# Shaping a nanobody against a DUF1858 protein

The target is a DUF1858 domain-containing protein from Peptostreptococcus: MSNLKSEEVFLESRSGIRLDTPVRELFEKFSYLKEYLVMVNPKFNQLKSMASIGGLDKMTVSDLADLGNMPAESIIYMMESRISED

The starting nanobody, numbered sequentially along its chain: QLQLQESGPGLVKPSETLSLTCTVSGGSVSEGNNHWGWIRQPPGKGLEWIGDIDSDGETIYNPSLENRVTISVDTSKNQFSLKLSSVTAADTAVYYCARLSSGSSPGRGSAVRGQGTLVTVSS

Backbone model:
């Protein structure tokens, strides 16, 4: 980490979204994001069933990245892109 | 050690195809567990995710751009590329290529990103 040549960038969200942001808080604040994630990547279909049984209670944005098999940076950029359309 | 450099035309005419290449050194585009992505920042706006491609060639694209975007890899040149068709002035932005890690706790929230290249869409 200390000897990087290209710029290593820590992602910061304009909307205050972090890797440790609880998913429940995220979907409460931006209610359209759950459906948007499902639209982008079918692996997120699980969020619908998980929500109905409390499966999101301890889930973070980082856990979303794992669920979707996507880089955490991509998830955050994707969500920020959707939020900025409003 | 890992270096990413964007290259391509800085000026593109409306309705044409924007084409950019990212050259990777100090690593391999075919190395597993990596995603190779494109992000852009229009003037005065936030970063917008375009899409990424993984080591198996699977792509995921921003739905608002999906019909116009193609990301591909050329392993023989250690490069990956972006093509964005039918451009308009709204596509004017600084374009960045990036290595994005899937999973893995210490790299969480970080990416290795190129320095960016301005592409202006103008007649």
């Amino acid at each position: 980490m200390s000897n990087l040549k290209s710029e290593e960038v820590f992602l910061e969200s304009r909307s205050g979204i972090r890797l440790d942001t609880p998913v429940r808080e995220l979907f409460e604040k931006f209610s359209y994001l759950k459906e948007y994630l499902v639209m982008v990547n079918p692996k997120f279909n699980q969020l619908k069933s998980m929500a109905s049984i409390g499966g999101l209670d301890k889930m973070t944005v980082s856990d979303l990245a794992d669920l979707g098999n996507m880089p955490a940076e991509s998830i955050i950029y994707m969500m920020e892109s959707r939020i900025s359309e409003d | 050690q890992l270096q990413l450099q964007e290259s391509g035309p800085g000026l593109v005419k409306p309705s044409e195809t924007l084409s950019l290449t990212c050259t990777v050194s100090g690593g391999s585009v075919s190395e597993g567990n990596n995603h190779w992505g494109w992000i852009r920042q229009p003037p005065g706006k936030g970063l917008e995710w375009i899409g990424d491609i993984d080591s198996d060639g699977e792509t995921i694209y921003n739905p608002s751009l999906e019909n116009r975007v193609t990301i591909s890899v050329d392993t023989s040149k250690n490069q990956f590329s972006l093509k964005l068709s039918s451009v308009t002035a709204a596509d004017t932005a600084v374009y960045y290529c990036a290595r994005l890690s899937s999973g893995s706790s210490p790299g969480r929230g970080s990416a290795v990103r190129g320095q960016g290249t301005l592409v202006t869409v103008s007649s």

Every structure and binding effect here is computed rather than measured.

## The CDR3 loop and its neighbours

The starting binder, our first reference, has no reliable pose. Would phenylalanine in place of its Leu100, aspartate in place of Gly103 and tyrosine in place of Arg108 make it bind better? Probably not; the two are predicted to be about even. This candidate also lacks a dependable pose, and the reference stays.

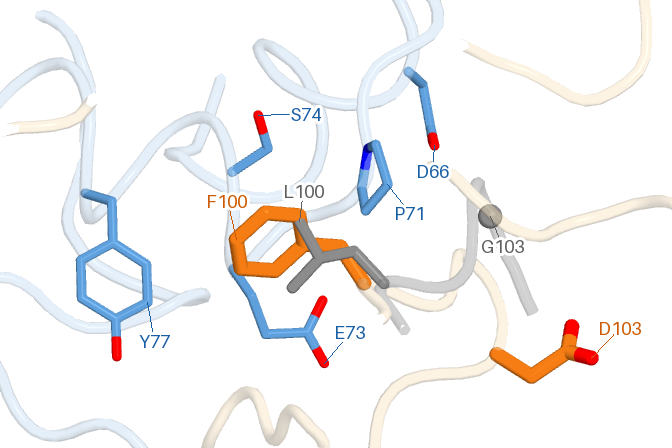
Phenylalanine at 100 and aspartate at 103 (orange, old side chains gray), with target Asp66, Pro71, Glu73, Ser74 and Tyr77 (blue). These views use one predicted model apiece and draw its polar contacts as dashes; the description keeps to bonds found in a majority of the models.

Could arginine in place of Ser101, whose contacts are unknown, cost the binder some grip? No, the predicted grip tightens, and this becomes the reference. A pose emerges with Arg101 grazing target Pro71, Ala72 and Glu73, perhaps drawn by the glutamate's negative charge.

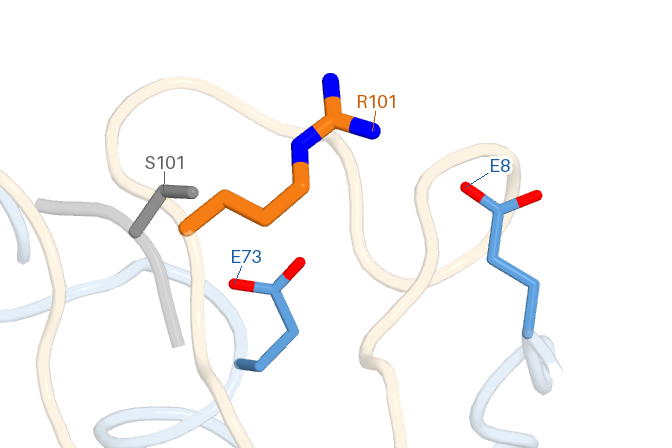
Arginine at 101, with target Glu8 and Glu73.

Binder His35 rests on target Pro71, Leu100 lies against Pro71 and Glu73, and Ala111 pairs backbones with Val9. Is it bad news to put phenylalanine, tyrosine and histidine in their respective places? No, predicted binding rises, and all three carry forward. Phe35 adds target Asn69 and Met70, Tyr100 adds Tyr77, and His111 nestles against Val9, Glu73 and Tyr77. Broader packing probably helps, though no single substitution can claim the credit.

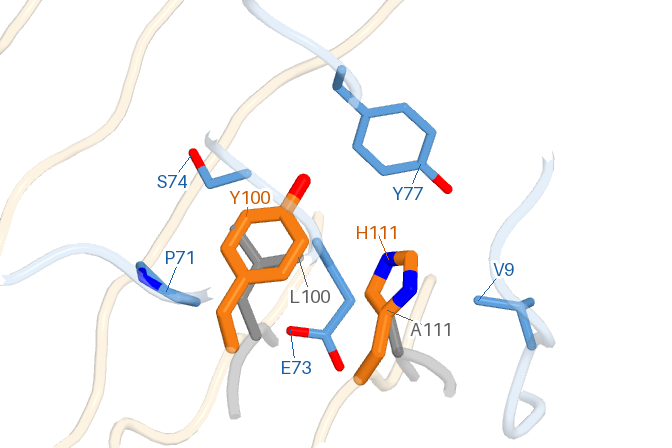
Histidine at 111 and tyrosine at 100, with target Val9, Pro71, Glu73, Ser74 and Tyr77.

Binder Pro106 leans on target Leu19. Is serine in its place an improvement or a liability? Neither, by prediction, so proline stays. Serine only brushes Leu19, suggesting that this contact matters little.

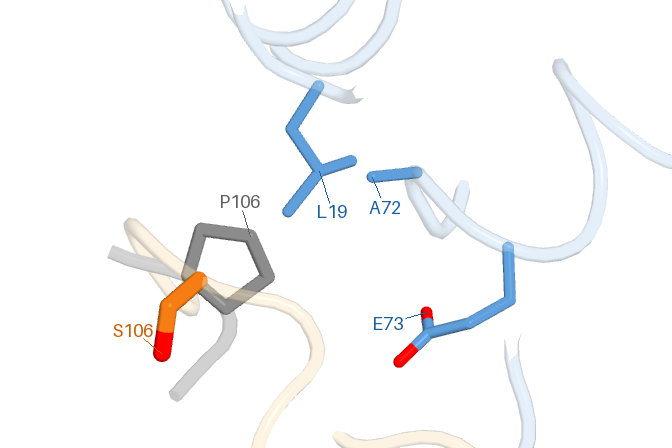
Serine at 106, with target Leu19, Ala72 and Glu73.

Binder Tyr100 and His111 both meet target Glu73 and Tyr77, while Pro106 meets Leu19. Would a candidate with isoleucine in place of Tyr100, glycine in place of Pro106 and aspartate in place of His111 beat the reference? Probably not; it is predicted to fall far short. No reliable pose remains. Lost rings, a looser loop or repulsion from target Glu73 could each contribute.

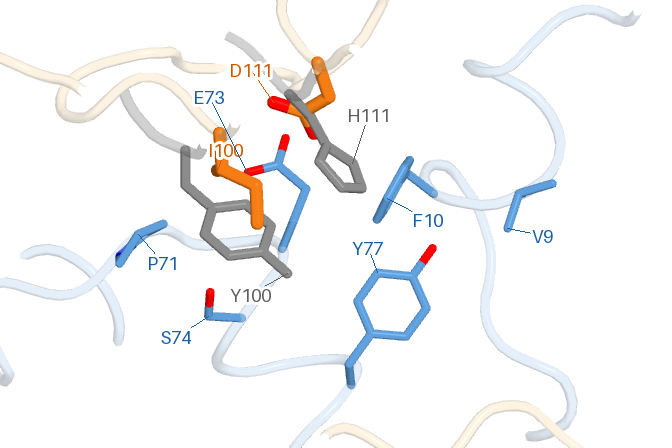
Aspartate at 111 and isoleucine at 100, with target Val9, Phe10, Pro71, Glu73, Ser74 and Tyr77.

## The loops around target Met70 and Pro71

In CDR2, Ile60 just reaches target Val40 and Asn41. Could phenylalanine in its place loosen the hold? No, the modelled hold tightens greatly, giving a new reference. The ring settles against target Asn41 and Met70, plausibly filling space that isoleucine leaves open. Elsewhere, binder Asn62 gains a hydrogen bond to target Ser81.

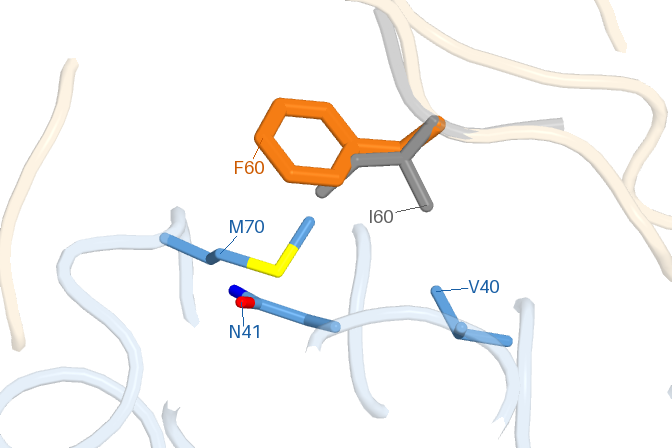
Phenylalanine at 60, with target Val40, Asn41 and Met70.

Binder Ser104 makes a backbone hydrogen bond to target Ser62. Frankly, is tyrosine in its place bad news? No, the prediction is neutral, and serine stays. Tyrosine bonds to target Glu73 instead, while binder contacts with target Leu4 and Glu7 drop away, possibly an even trade.

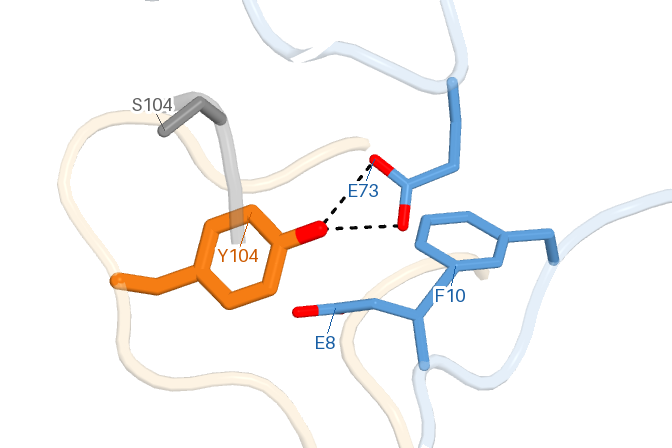
Tyrosine at 104, with the old binder overlaid on the new pose beside target Glu8, Phe10 and Glu73.

Binder Phe35 covers target Met70 and Pro71, Gly103 skims Asp66, and Ser104 bonds to Ser62. Do tyrosine, aspartate and glutamate in their respective places help or hinder? Together they are a large predicted liability. Tyr35 adds a bond to the backbone of target Asn69, but neither acid finds a steady partner. Repulsion from target Asp66 is possible, though any of the three could be responsible.

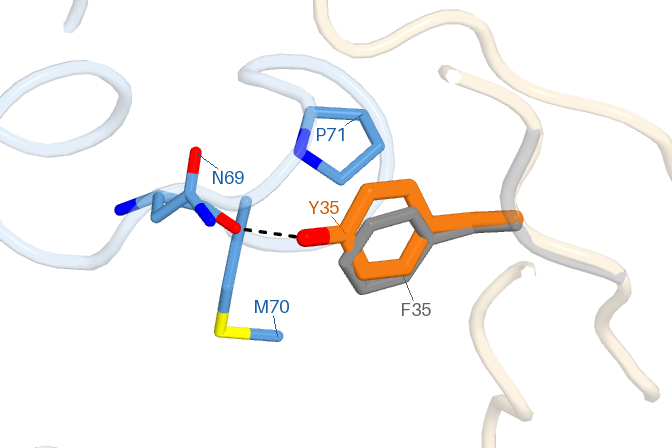
Tyrosine at 35, with target Asn69, Met70 and Pro71.

Binder Tyr100 now spans target Pro71, Glu73, Ser74 and Tyr77. Would leucine in its place outdo the reference? Probably not; computed binding falls far short. Leucine keeps Pro71 and Glu73 but misses Ser74 and Tyr77, and hydrogen bonds to target Glu8 and Ser81 disappear elsewhere. The aromatic side chain's reach seems important.

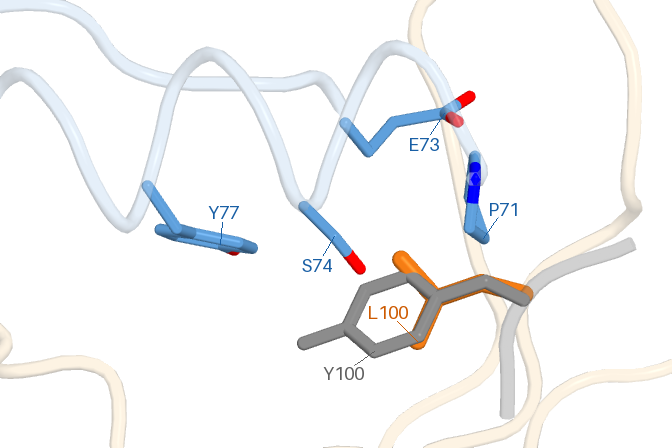
Leucine at 100, with target Pro71, Glu73, Ser74 and Tyr77.

Binder Asp52 hydrogen-bonds to target Ser74. Could histidine in its place cost some grip? Yes, the predicted grip loosens sharply. Histidine keeps the bond, but binder Tyr100 loses Ser74 and binder Asn62 loses Ser81. The bulkier ring may crowd its neighbours.

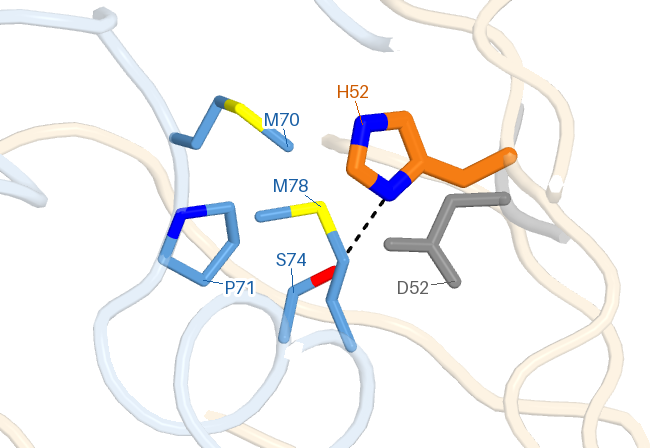
Histidine at 52, with target Met70, Pro71, Ser74 and Met78.

Return to binder Phe35, lying on target Met70 and Pro71. Is tyrosine in its place, on its own, bad news? Yes, predicted binding suffers badly. The packing survives and the hydroxyl bonds to the backbone of target Asn69, yet contacts with target Leu4, Glu8 and Ser81 vanish. Accommodating that hydroxyl may shift the whole binder.

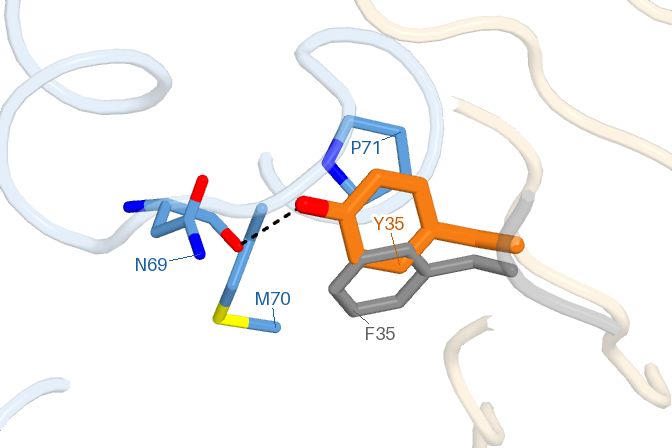
Tyrosine at 35, with target Asn69, Met70 and Pro71.

Binder Phe60 sits against target Asn41 and Met70, Arg108 brushes Glu8, and Ser110 brushes Glu8 and Glu73. Are isoleucine, threonine and asparagine in their respective places an improvement or a liability? A heavy liability, by prediction. Thr108 and Asn110 make no lasting contact, and binder Asn62 loses its bonds to target Tyr36 and Ser81. Losing the ring may matter, but Ile60 keeps the same partners, so the contacts leave the cause unsettled.

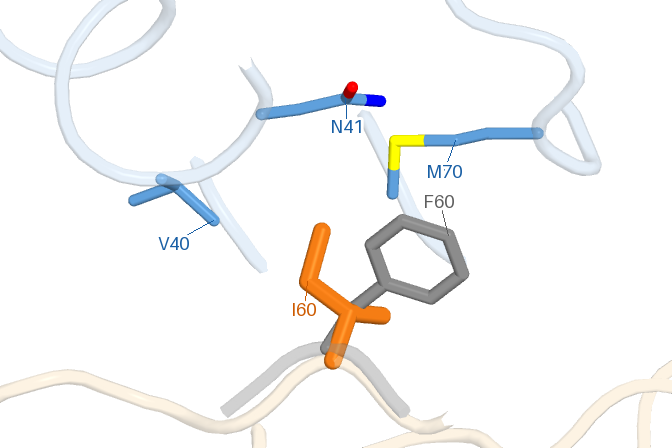
Isoleucine at 60, with target Val40, Asn41 and Met70.

## CDR3 beside target Val9 and Glu73

Binder His111 touches target Val9, Glu73 and Tyr77, hydrogen-bonding to Tyr77 and the Val9 backbone. If built, would a candidate with phenylalanine in its place bind better? Probably not; it is expected to fall short. Phenylalanine touches the same residues without those bonds, suggesting that histidine offers more than a flat ring.

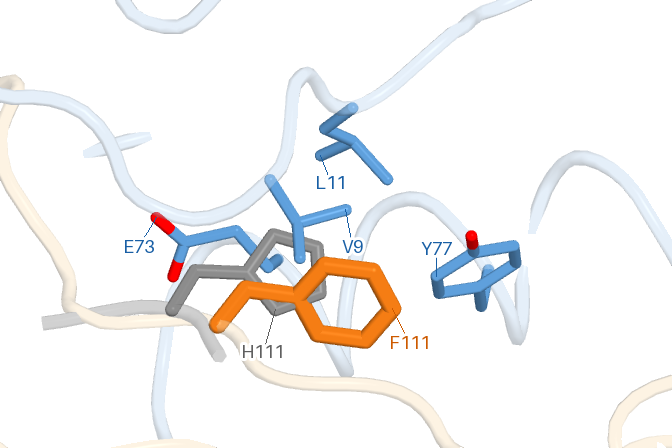
Phenylalanine at 111, with target Val9, Leu11, Glu73 and Tyr77.

Binder Ser110 scarcely meets target Glu8 and Glu73. Could arginine in its place weaken the grip? No, the computed grip tightens, and this becomes the reference. Arginine lies along Glu73 and forms a salt bridge with it, probably outweighing lost contacts with target Leu4, Met39 and Ser81.

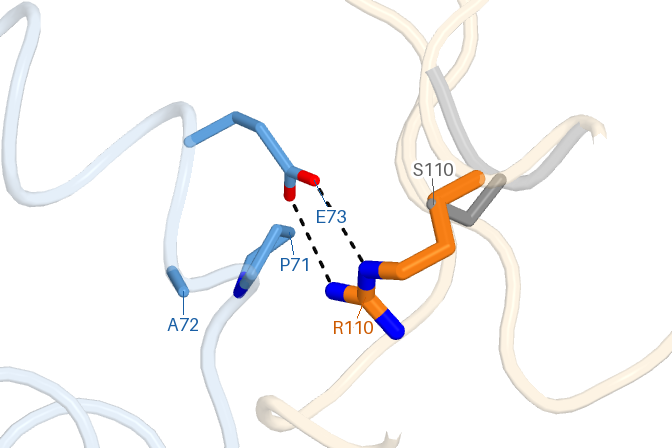
Arginine at 110, with target Pro71, Ala72 and Glu73.

In this reference, binder Arg101 grazes target Pro71 and Glu73, Gly103 pairs backbones with Met70 and Ala72, and Ser104 touches Ser62 and bonds to Asp66. Are valines in place of Arg101 and Gly103, with histidine in place of Ser104, bad news? Yes, modelled binding drops steeply. Val101 skims target Pro71, Val103 rests on Ala65 and His104 brushes Asn69, with those hydrogen bonds gone. Branched valine may prevent the close approach that glycine allows, though its effect is not isolated.

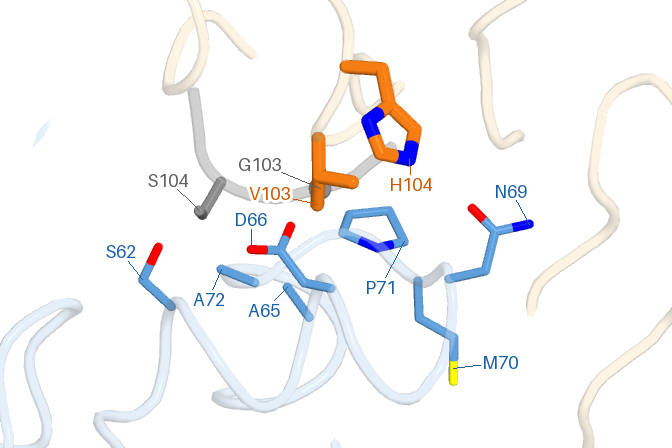
Valine at 103 and histidine at 104, with target Ser62, Ala65, Asp66, Asn69, Met70, Pro71 and Ala72.

Binder Phe35 covers target Met70 and Pro71, Arg110 pairs with Glu73, and His111 engages Val9, Glu73 and Tyr77. Do tyrosine, serine and alanine in their respective places improve binding or harm it? They are predicted to harm it greatly. Tyr35 retains only Pro71, while Ser110 and Ala111 make only backbone bonds, to Glu73 and Val9. Lost packing and the missing salt bridge probably share the blame.

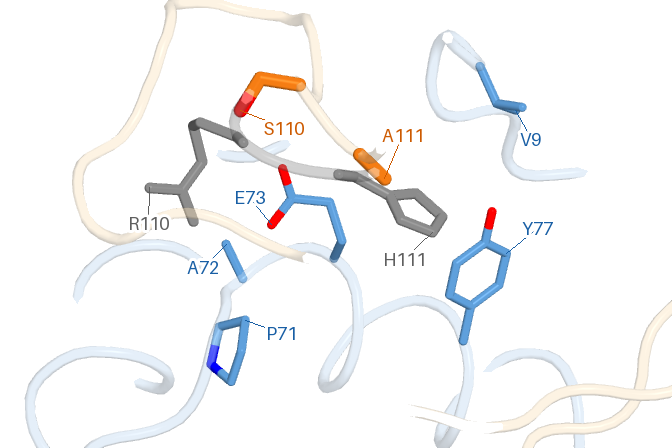
Alanine at 111 and serine at 110, with target Val9, Pro71, Ala72, Glu73 and Tyr77.

## The whole interface

The best design carries Phe35, Phe60, Tyr100, Arg101, Arg110 and His111. It has a confidently modelled interface and is predicted to bind far better than the start.

Its sequence: QLQLQESGPGLVKPSETLSLTCTVSGGSVSEGNNFWGWIRQPPGKGLEWIGDIDSDGETFYNPSLENRVTISVDTSKNQFSLKLSSVTAADTAVYYCARYRSGSSPGRGRHVRGQGTLVTVSS

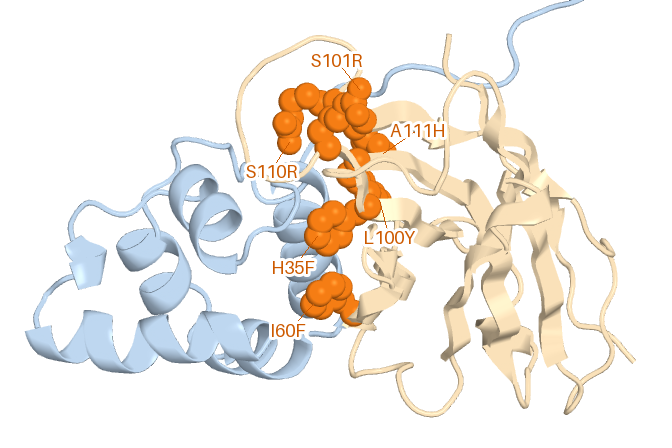
The final complex, target pale blue and binder pale orange, with side chains that differ from the start as orange spheres.

So what does this target want? The predictions favor aromatic side chains over its helical face and adjoining loops: binder Phe35 on target Met70 and Pro71, Phe60 on Asn41 and Met70, and Tyr100 reaching Tyr77. They favor arginines at binder positions 101 and 110 near target Glu73, and a histidine at 111 that both packs and hydrogen-bonds. They also favor keeping binder Asp52 against target Ser74 and, less certainly, glycine at 103.

The substitutions to avoid are tyrosine at 35, histidine at 52, leucine at 100 and phenylalanine at 111, each of which lowers predicted binding on its own. Added acids in CDR3 look unpromising too, although they appear only alongside other changes.